Side-chain changes in a minibinder against ClpS

The binder covered a mostly helical patch on the ATP-dependent Clp protease adapter protein ClpS from Thermosynechococcus vestitus. There, aromatic side chains, alanines and a methionine lay among polar and charged residues. All structures and binding outcomes described here were computational predictions, and none was measured.

Target sequence: MPSVVPQERQQVTRKHYPNYKVIVLNDDFNTFQHVAACLMKYIPNMTSDRAWELTNQVHYEGQAIVWVGPQEQAELYHEQLLRAGLTMAPLEPE

Starting sequence of the 94-residue binder: MSLEKVANMLEELLKIAEGLEGKVDEMFYQIMRESIKEIAELARNADEDDEKAKKDIRKFVRDLAGYIKERAKIEPEVGEAAKKIEEVVKVLDS

Predicted starting complex, target first:
């Protein structure tokens, strides 16, 4: 039986992959320490000083972008932070 | 409350906390240290008539105290820091 899967269309899609923003929103439930700990646990290469900076940004500016990159990874980090109890914006393309 | 007194006490706490490097959980150490440092800077730099900063400092110290006290239940090395942060809480409540 012949295969009809068009391989060429799968390869064409790799010329452009938009990045996605993972955005944490301010809330009245989570402590700064919990937010910072979640960022350090789930976001790659997150230092304590950067996590604290982002946590302050969430508090004072209402939100912060905590990671930008490929969709699959953004979906993972978004889900992990959501499950940890953080308030998250919907994923947005950059 | 006296923001100068609070800043001085938090700077004393910071020295106690820095003595825990390598002796307690690394993520706890980093988050505790950054929290103390940032709150102390806020207290040192805010004007004594800045009621919003005072409200923020009270919240941040109470959250930090909870964070440190919970860790002290499982890492006895944290006990001195827990005692010191309770002194800061008492100053804020007076």
């Amino acid at each position: 039986m012949p295969s009809v899967v068009p391989q060429e269309r799968q390869q064409v899609t790799r010329k452009h992959y938009p990045n996605y923003k993972v955005i944490v929103l301010n809330d009245d439930f989570n402590t700064f320490q919990h937010v910072a700990a979640c960022l350090m646990k789930y976001i790659p290469n997150m230092t304590s000083d950067r996590a604290w900076e982002l946590t302050n940004q969430v508090h004072y500016e209402g939100q912060a972008i905590v990671w930008v990159g490929p969709q699959e990874q953004a979906e993972l980090y978004h889900e992990q932070l959501l499950r940890a109890g953080l308030t998250m914006a919907p994923l947005e393309p950059e | 409350m006296s923001l100068e007194k609070v800043a001085n006490m938090l700077e004393e706490l910071l020295k106690i906390a820095e003595g825990l490097e390598g002796k307690v959980d690394e993520m706890f150490y980093q988050i505790m240290r950054e929290s103390i440092k940032e709150i102390a800077e806020l207290a040192r730099n805010a004007d004594e008539d800045d009621e919003k900063a005072k409200k923020d400092i009270r919240k941040f110290v109470r959250d930090l105290a909870g964070y440190i006290k919970e860790r002290a239940k499982i890492e006895p090395e944290v006990g001195e820091a827990a005692k010191k942060i309770e002194e800061v809480v008492k100053v804020l409540d007076s």

Helix 2 of the binder lay across target Ala37, Met40 and Trp52, helix 3 met target Thr31, Phe32 and Tyr60, and both helices touched target Gln33. Each mutant was made from the best design so far, called the template, and was compared with it. The starting design was the first template.

The first mutant, p.Gln30His/p.Glu38Ile, changed helix 2, where binder Gln30 had rested against target Ser48 and binder Glu38 against target Trp52. As a result of the pair, much predicted affinity was lost. The mutant could not be placed reliably on the target, so no contacts explained the loss, and neither mutation could be singled out.

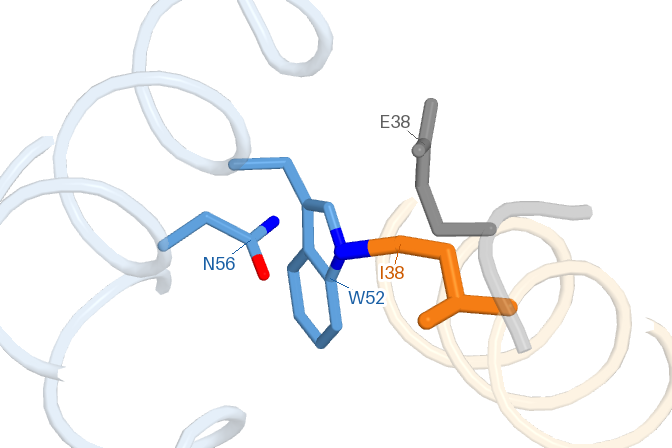
The p.Glu38Ile site, with the old side chain in gray, the new one in orange, and target Trp52 and Asn56 in blue. The close-ups each come from a single predicted structure, whose polar contacts are dashed; some don't hold up in repeat predictions, and the text doesn't count them.

In helix 3, p.Tyr67Thr replaced a ring that lay against target Gln33. Applied to the template, the mutation was predicted to disfavor binding. Threonine still touched Gln33, but its short, branched side chain probably covered the glutamine less well than the broad face of tyrosine had.

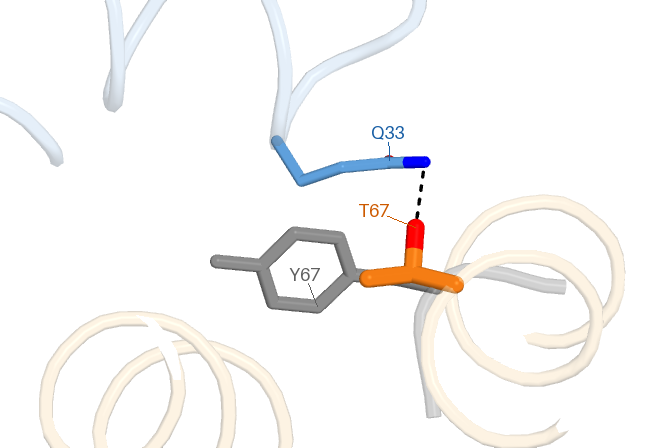
The p.Tyr67Thr site beside target Gln33.

The double mutation p.Asp63Arg/p.Leu64Ile altered neighbors in helix 3, where the aspartate contacted target Thr31 and the leucine only grazed target Gln33. With both engineered into the binder, the target was expected to find it a far looser partner. No dependable binding arrangement emerged. Either the long, oppositely charged arginine or the branching of isoleucine close to the backbone might have disturbed the fit.

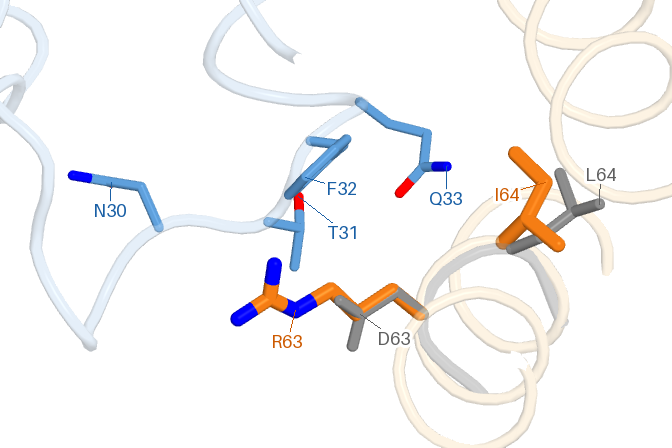
The p.Asp63Arg/p.Leu64Ile mutant laid onto the template's pose, with target Asn30, Thr31, Phe32 and Gln33.

In p.Gln30Asn/p.Asp63Ser, shorter side chains replaced the glutamine that met target Ser48 and the aspartate that met target Thr31. This mutant's predicted affinity sank far below that of the template, and its position on the target was uncertain. Both pairs that removed binder Asp63 had now fared badly, which suggested a role for the aspartate, although it was never changed alone.

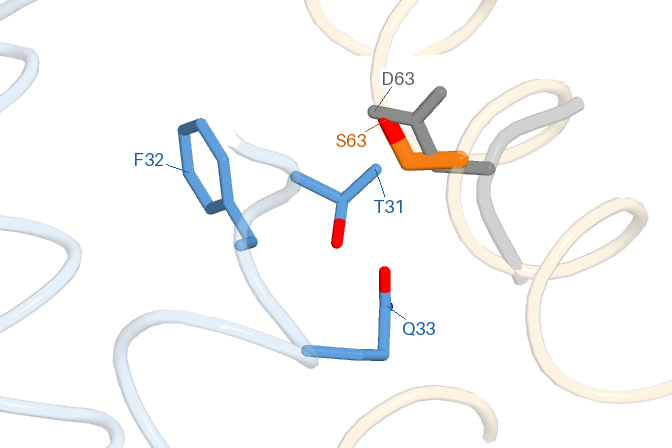
The p.Asp63Ser site with target Thr31, Phe32 and Gln33.

The mutation p.Ser35Thr added a methyl group to a helix 2 serine that hydrogen-bonded to target Gln33 and touched target Trp52. Taken on its own, it appeared to disfavor binding in the model. Threonine kept the tryptophan contact but lost the hydrogen bond. The added methyl probably kept the hydroxyl from pointing toward the glutamine, since a hydrogen bond depends on geometry as well as on chemistry.

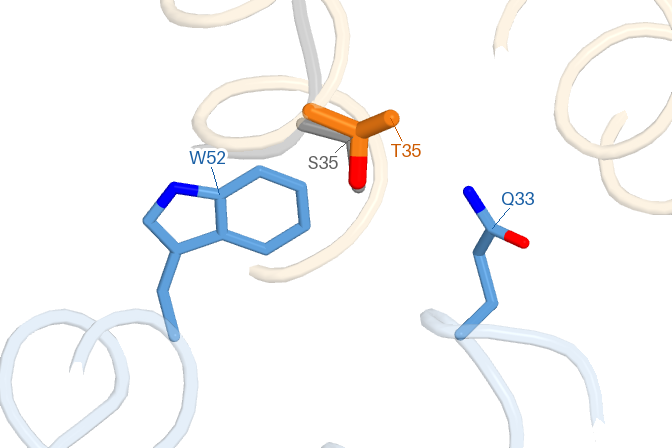
The p.Ser35Thr site with target Gln33 and Trp52.

One helical turn away, p.Ile31Met replaced an isoleucine nestled against target Gln33, Ala37 and Met40. As a result, computed affinity was lost. Methionine still met Gln33, but it exchanged Ala37 and Met40 for target Ala36 and Trp52. Although both side chains were hydrophobic, the compact isoleucine seemed to match this surface better than a longer, flexible chain.

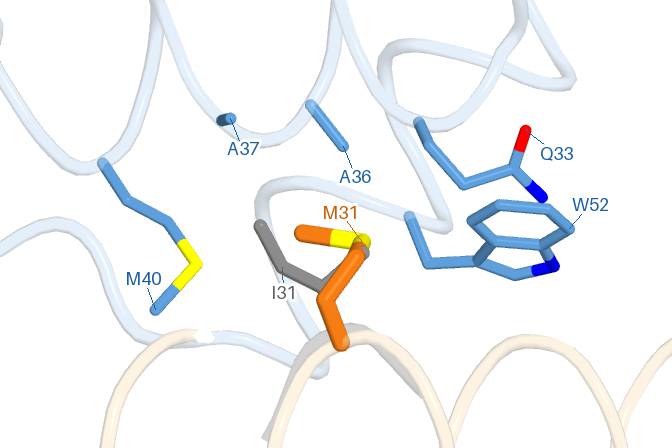
The p.Ile31Met site among target Gln33, Ala36, Ala37, Met40 and Trp52.

The mutation p.Leu64Tyr put an aromatic ring in helix 3 where leucine had only brushed target Gln33. Applied to the template, it strongly disfavored predicted binding. The complex could not be modelled with confidence, so crowding by the large, rigid ring was only a possible explanation.

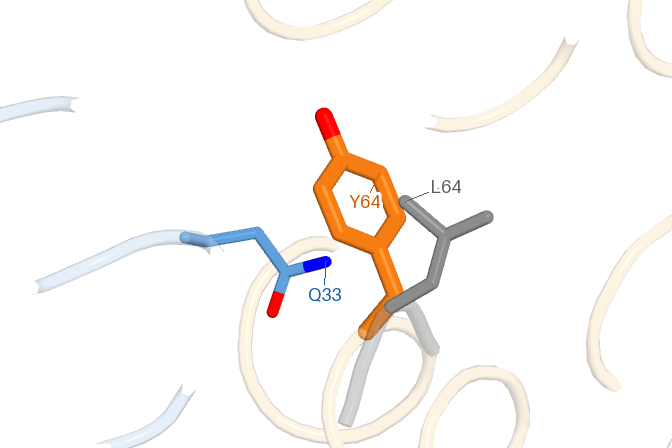
The p.Leu64Tyr mutant laid onto the template's pose, beside target Gln33.

With p.Phe60Leu, an aliphatic side chain replaced the helix 3 ring that leaned on target Phe32. The target was predicted to find this binder an essentially unchanged partner, and the template was kept. Leucine maintained the Phe32 contact, while binder Ile31 gained one with target Ala36. Hydrophobic bulk apparently mattered more here than aromatic character.

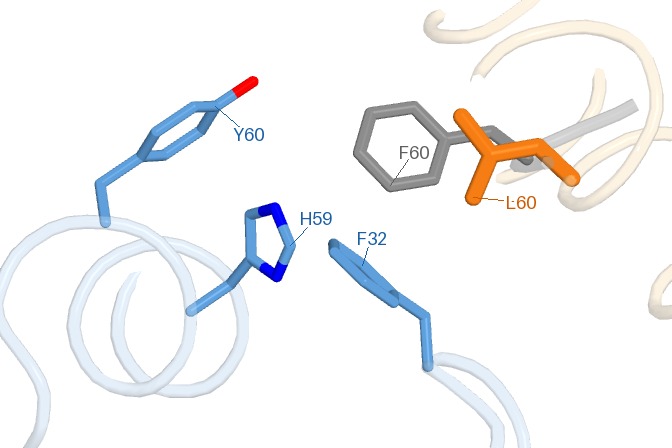
The p.Phe60Leu site with target Phe32, His59 and Tyr60.

The mutation p.Tyr67Asp exchanged the ring lying on target Gln33 for a short acidic side chain. The mutant's computed affinity fell far below the template's, and no trustworthy pose was obtained. Like threonine, aspartate lacked the ring's broad surface, and its charge may have added a penalty for shedding water at the interface.

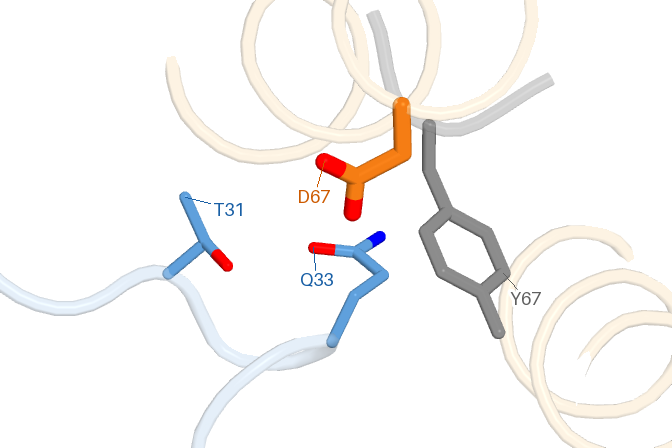
The p.Tyr67Asp site with target Thr31 and Gln33.

In p.Leu64His, a polar ring replaced the leucine at the fringe of target Gln33. Taken on its own, the mutation appeared to disfavor modelled binding. Histidine nevertheless lay against Gln33 and formed a hydrogen bond to it, so the contacts did not explain the result. Together with the tyrosine mutant, it suggested that rings fitted poorly at this position.

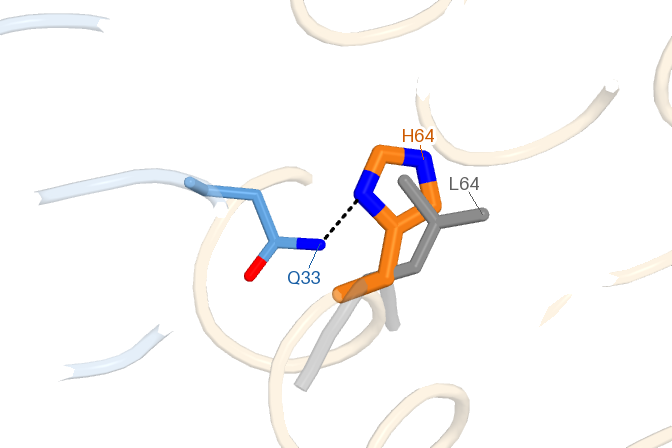
The p.Leu64His site beside target Gln33.

The mutation p.Glu38Ser shortened and neutralized the helix 2 side chain that rested on target Trp52. As a result, a large amount of predicted affinity was gained, and this mutant became the template. Serine remained in contact with Trp52. A small hydroxyl-bearing residue probably sat beside the indole ring more easily than a long glutamate, whose charge was costly to shield from water. The earlier isoleucine had also removed the charge, but it was bulkier than serine and came with a second mutation.

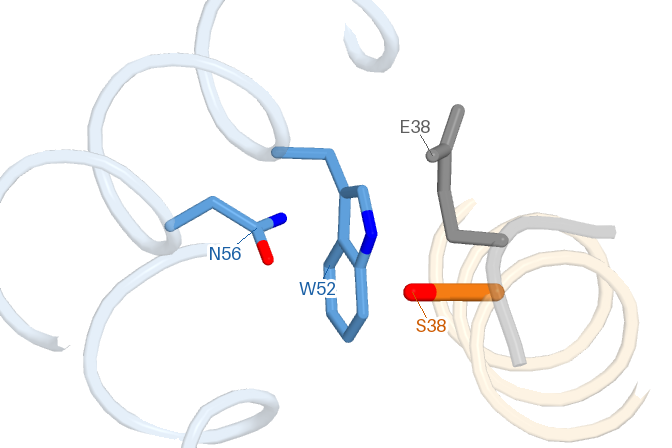
The p.Glu38Ser site with target Trp52 and Asn56.

On the template carrying Ser38, p.Met27Phe replaced a helix 2 methionine that stretched across target Ala37, Met40 and Lys41. The mutation was predicted to disfavor binding strongly. Phenylalanine retained only the Met40 contact. The flexible methionine could probably follow the contour of the target helix in a way that a flat ring could not.

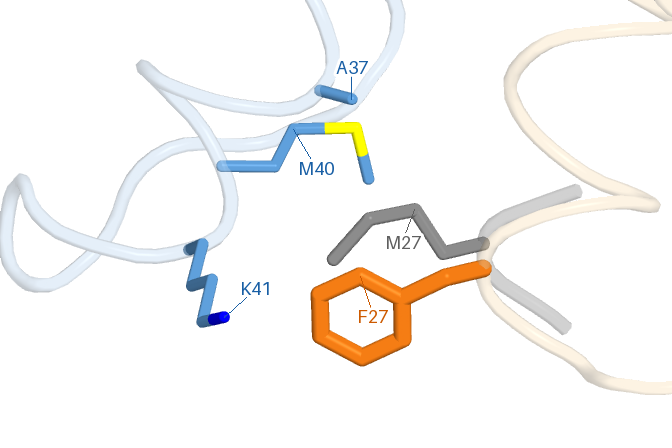
The p.Met27Phe site with target Ala37, Met40 and Lys41.

The pair p.Asp56Glu/p.Ala82Leu changed a helix 3 aspartate, which in this template made only glancing contact with target Tyr60, and a helix 4 alanine with no consistent target contact. With both in place, the target was expected to find the binder a tighter partner, and both were carried forward. Binder Glu56 hydrogen-bonded to target His59 and lay against Tyr60, while binder Leu82 still made no lasting contact. The extra reach of glutamate was a plausible cause, but an effect of leucine on the binder's own fold could not be excluded.

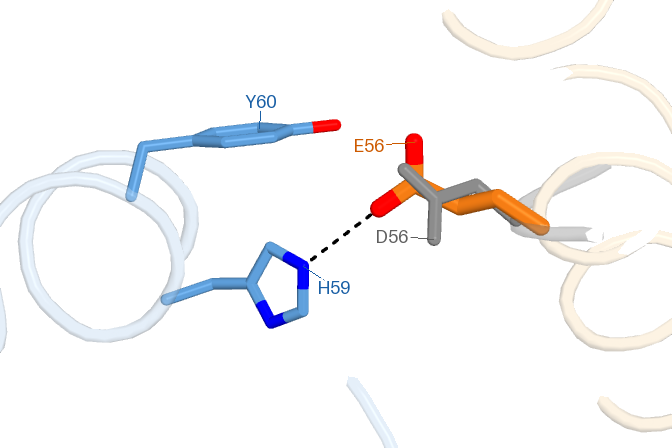
The p.Asp56Glu site with target His59 and Tyr60.

The mutation p.Leu64Gln placed a flexible amide where leucine skimmed target Gln33. The mutant's predicted affinity stayed about level with the template's, and leucine was retained. Glutamine formed a hydrogen bond to Gln33, which perhaps only repaid the bonds to water that both amides gave up. Its flexibility may explain why it was tolerated when rings, tried on an earlier template, were not.

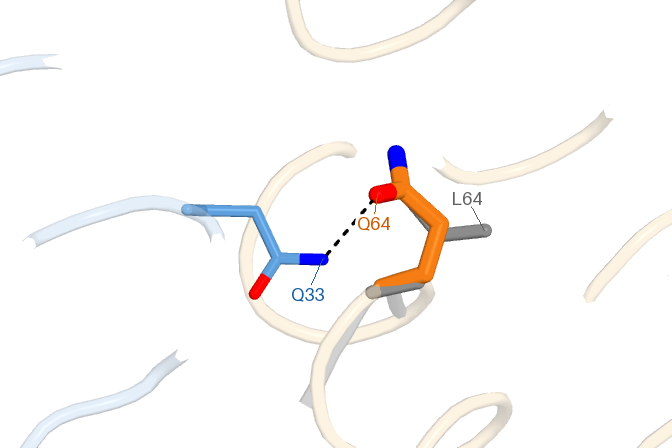
The p.Leu64Gln site beside target Gln33.

In helix 2, p.Glu34Leu replaced a glutamate that touched target Asp49 and Trp52. Taken on its own, the mutation appeared to favor binding in the model, and it joined the template. Leucine settled against target Ser48 and Trp52, although binder Gln30 lost a hydrogen bond to Ser48. The change probably relieved repulsion from the acidic Asp49 while giving the tryptophan a nonpolar neighbor.

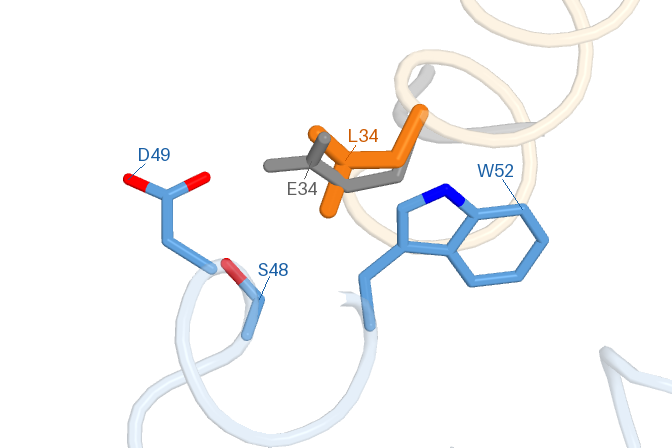
The p.Glu34Leu site with target Ser48, Asp49 and Trp52.

The pair p.Leu34Pro/p.Tyr67Arg replaced that leucine, which met target Ser48 and Trp52, along with the tyrosine on target Gln33. As a result, much computed affinity was lost, and the template was kept. The binder had no reliable placement on the target. Proline, lacking a backbone amide hydrogen, could have disrupted helix 2, and other replacements of binder Tyr67 had been unfavorable, but the two effects were not separated.

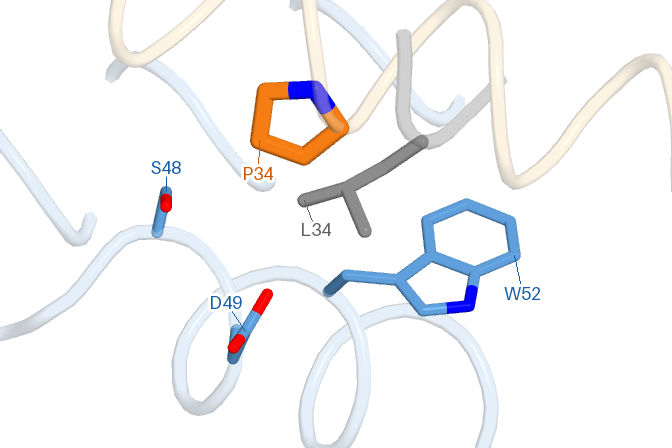
The p.Leu34Pro site with target Ser48, Asp49 and Trp52.

The best design overall was therefore p.Glu34Leu/p.Glu38Ser/p.Asp56Glu/p.Ala82Leu, which was predicted to bind far better than the start. In its confidently modelled interface, binder Ser38 hydrogen-bonded to target Trp52, binder Glu56 hydrogen-bonded to target His59, and binder Arg33 formed a salt bridge with target Asp49.

Final sequence: MSLEKVANMLEELLKIAEGLEGKVDEMFYQIMRLSIKSIAELARNADEDDEKAKKEIRKFVRDLAGYIKERAKIEPEVGEALKKIEEVVKVLDS

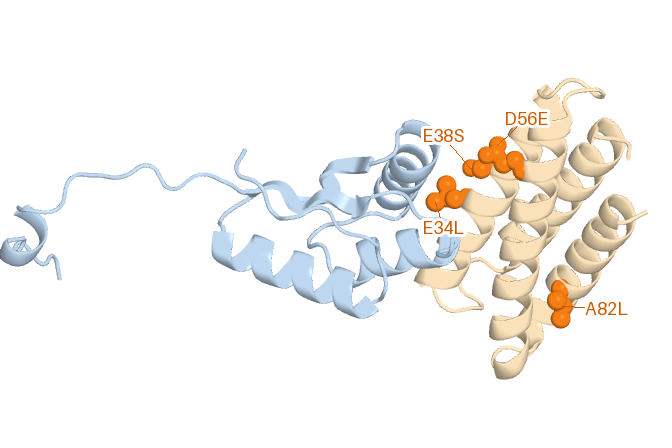
The whole final complex, with the target in pale blue, the binder in pale orange, and side chains that differ from the start as orange spheres.

Along binder helix 2, the predictions favored uncharged residues around target Trp52: a small serine at position 38, a hydrophobic leucine at 34, and a serine at 35 able to hydrogen-bond to target Gln33. Over target Ala37 and Met40, they favored the binder's flexible Met27 and compact Ile31. Along helix 3, they favored tyrosine at 67 against target Gln33 and accepted either phenylalanine or leucine at 60 against target Phe32. Support for glutamate at 56, reaching target His59, and for keeping binder Gln30 and Asp63 came only from paired mutations.

The predictions argued against glutamate at binder positions 34 and 38, rings at 27 and 64, methionine at 31, threonine at 35, and short polar side chains at 67. An added hydrogen bond was not enough by itself to improve modelled binding, which appeared to depend on matching each side chain's size, shape and charge to the target surface beneath it.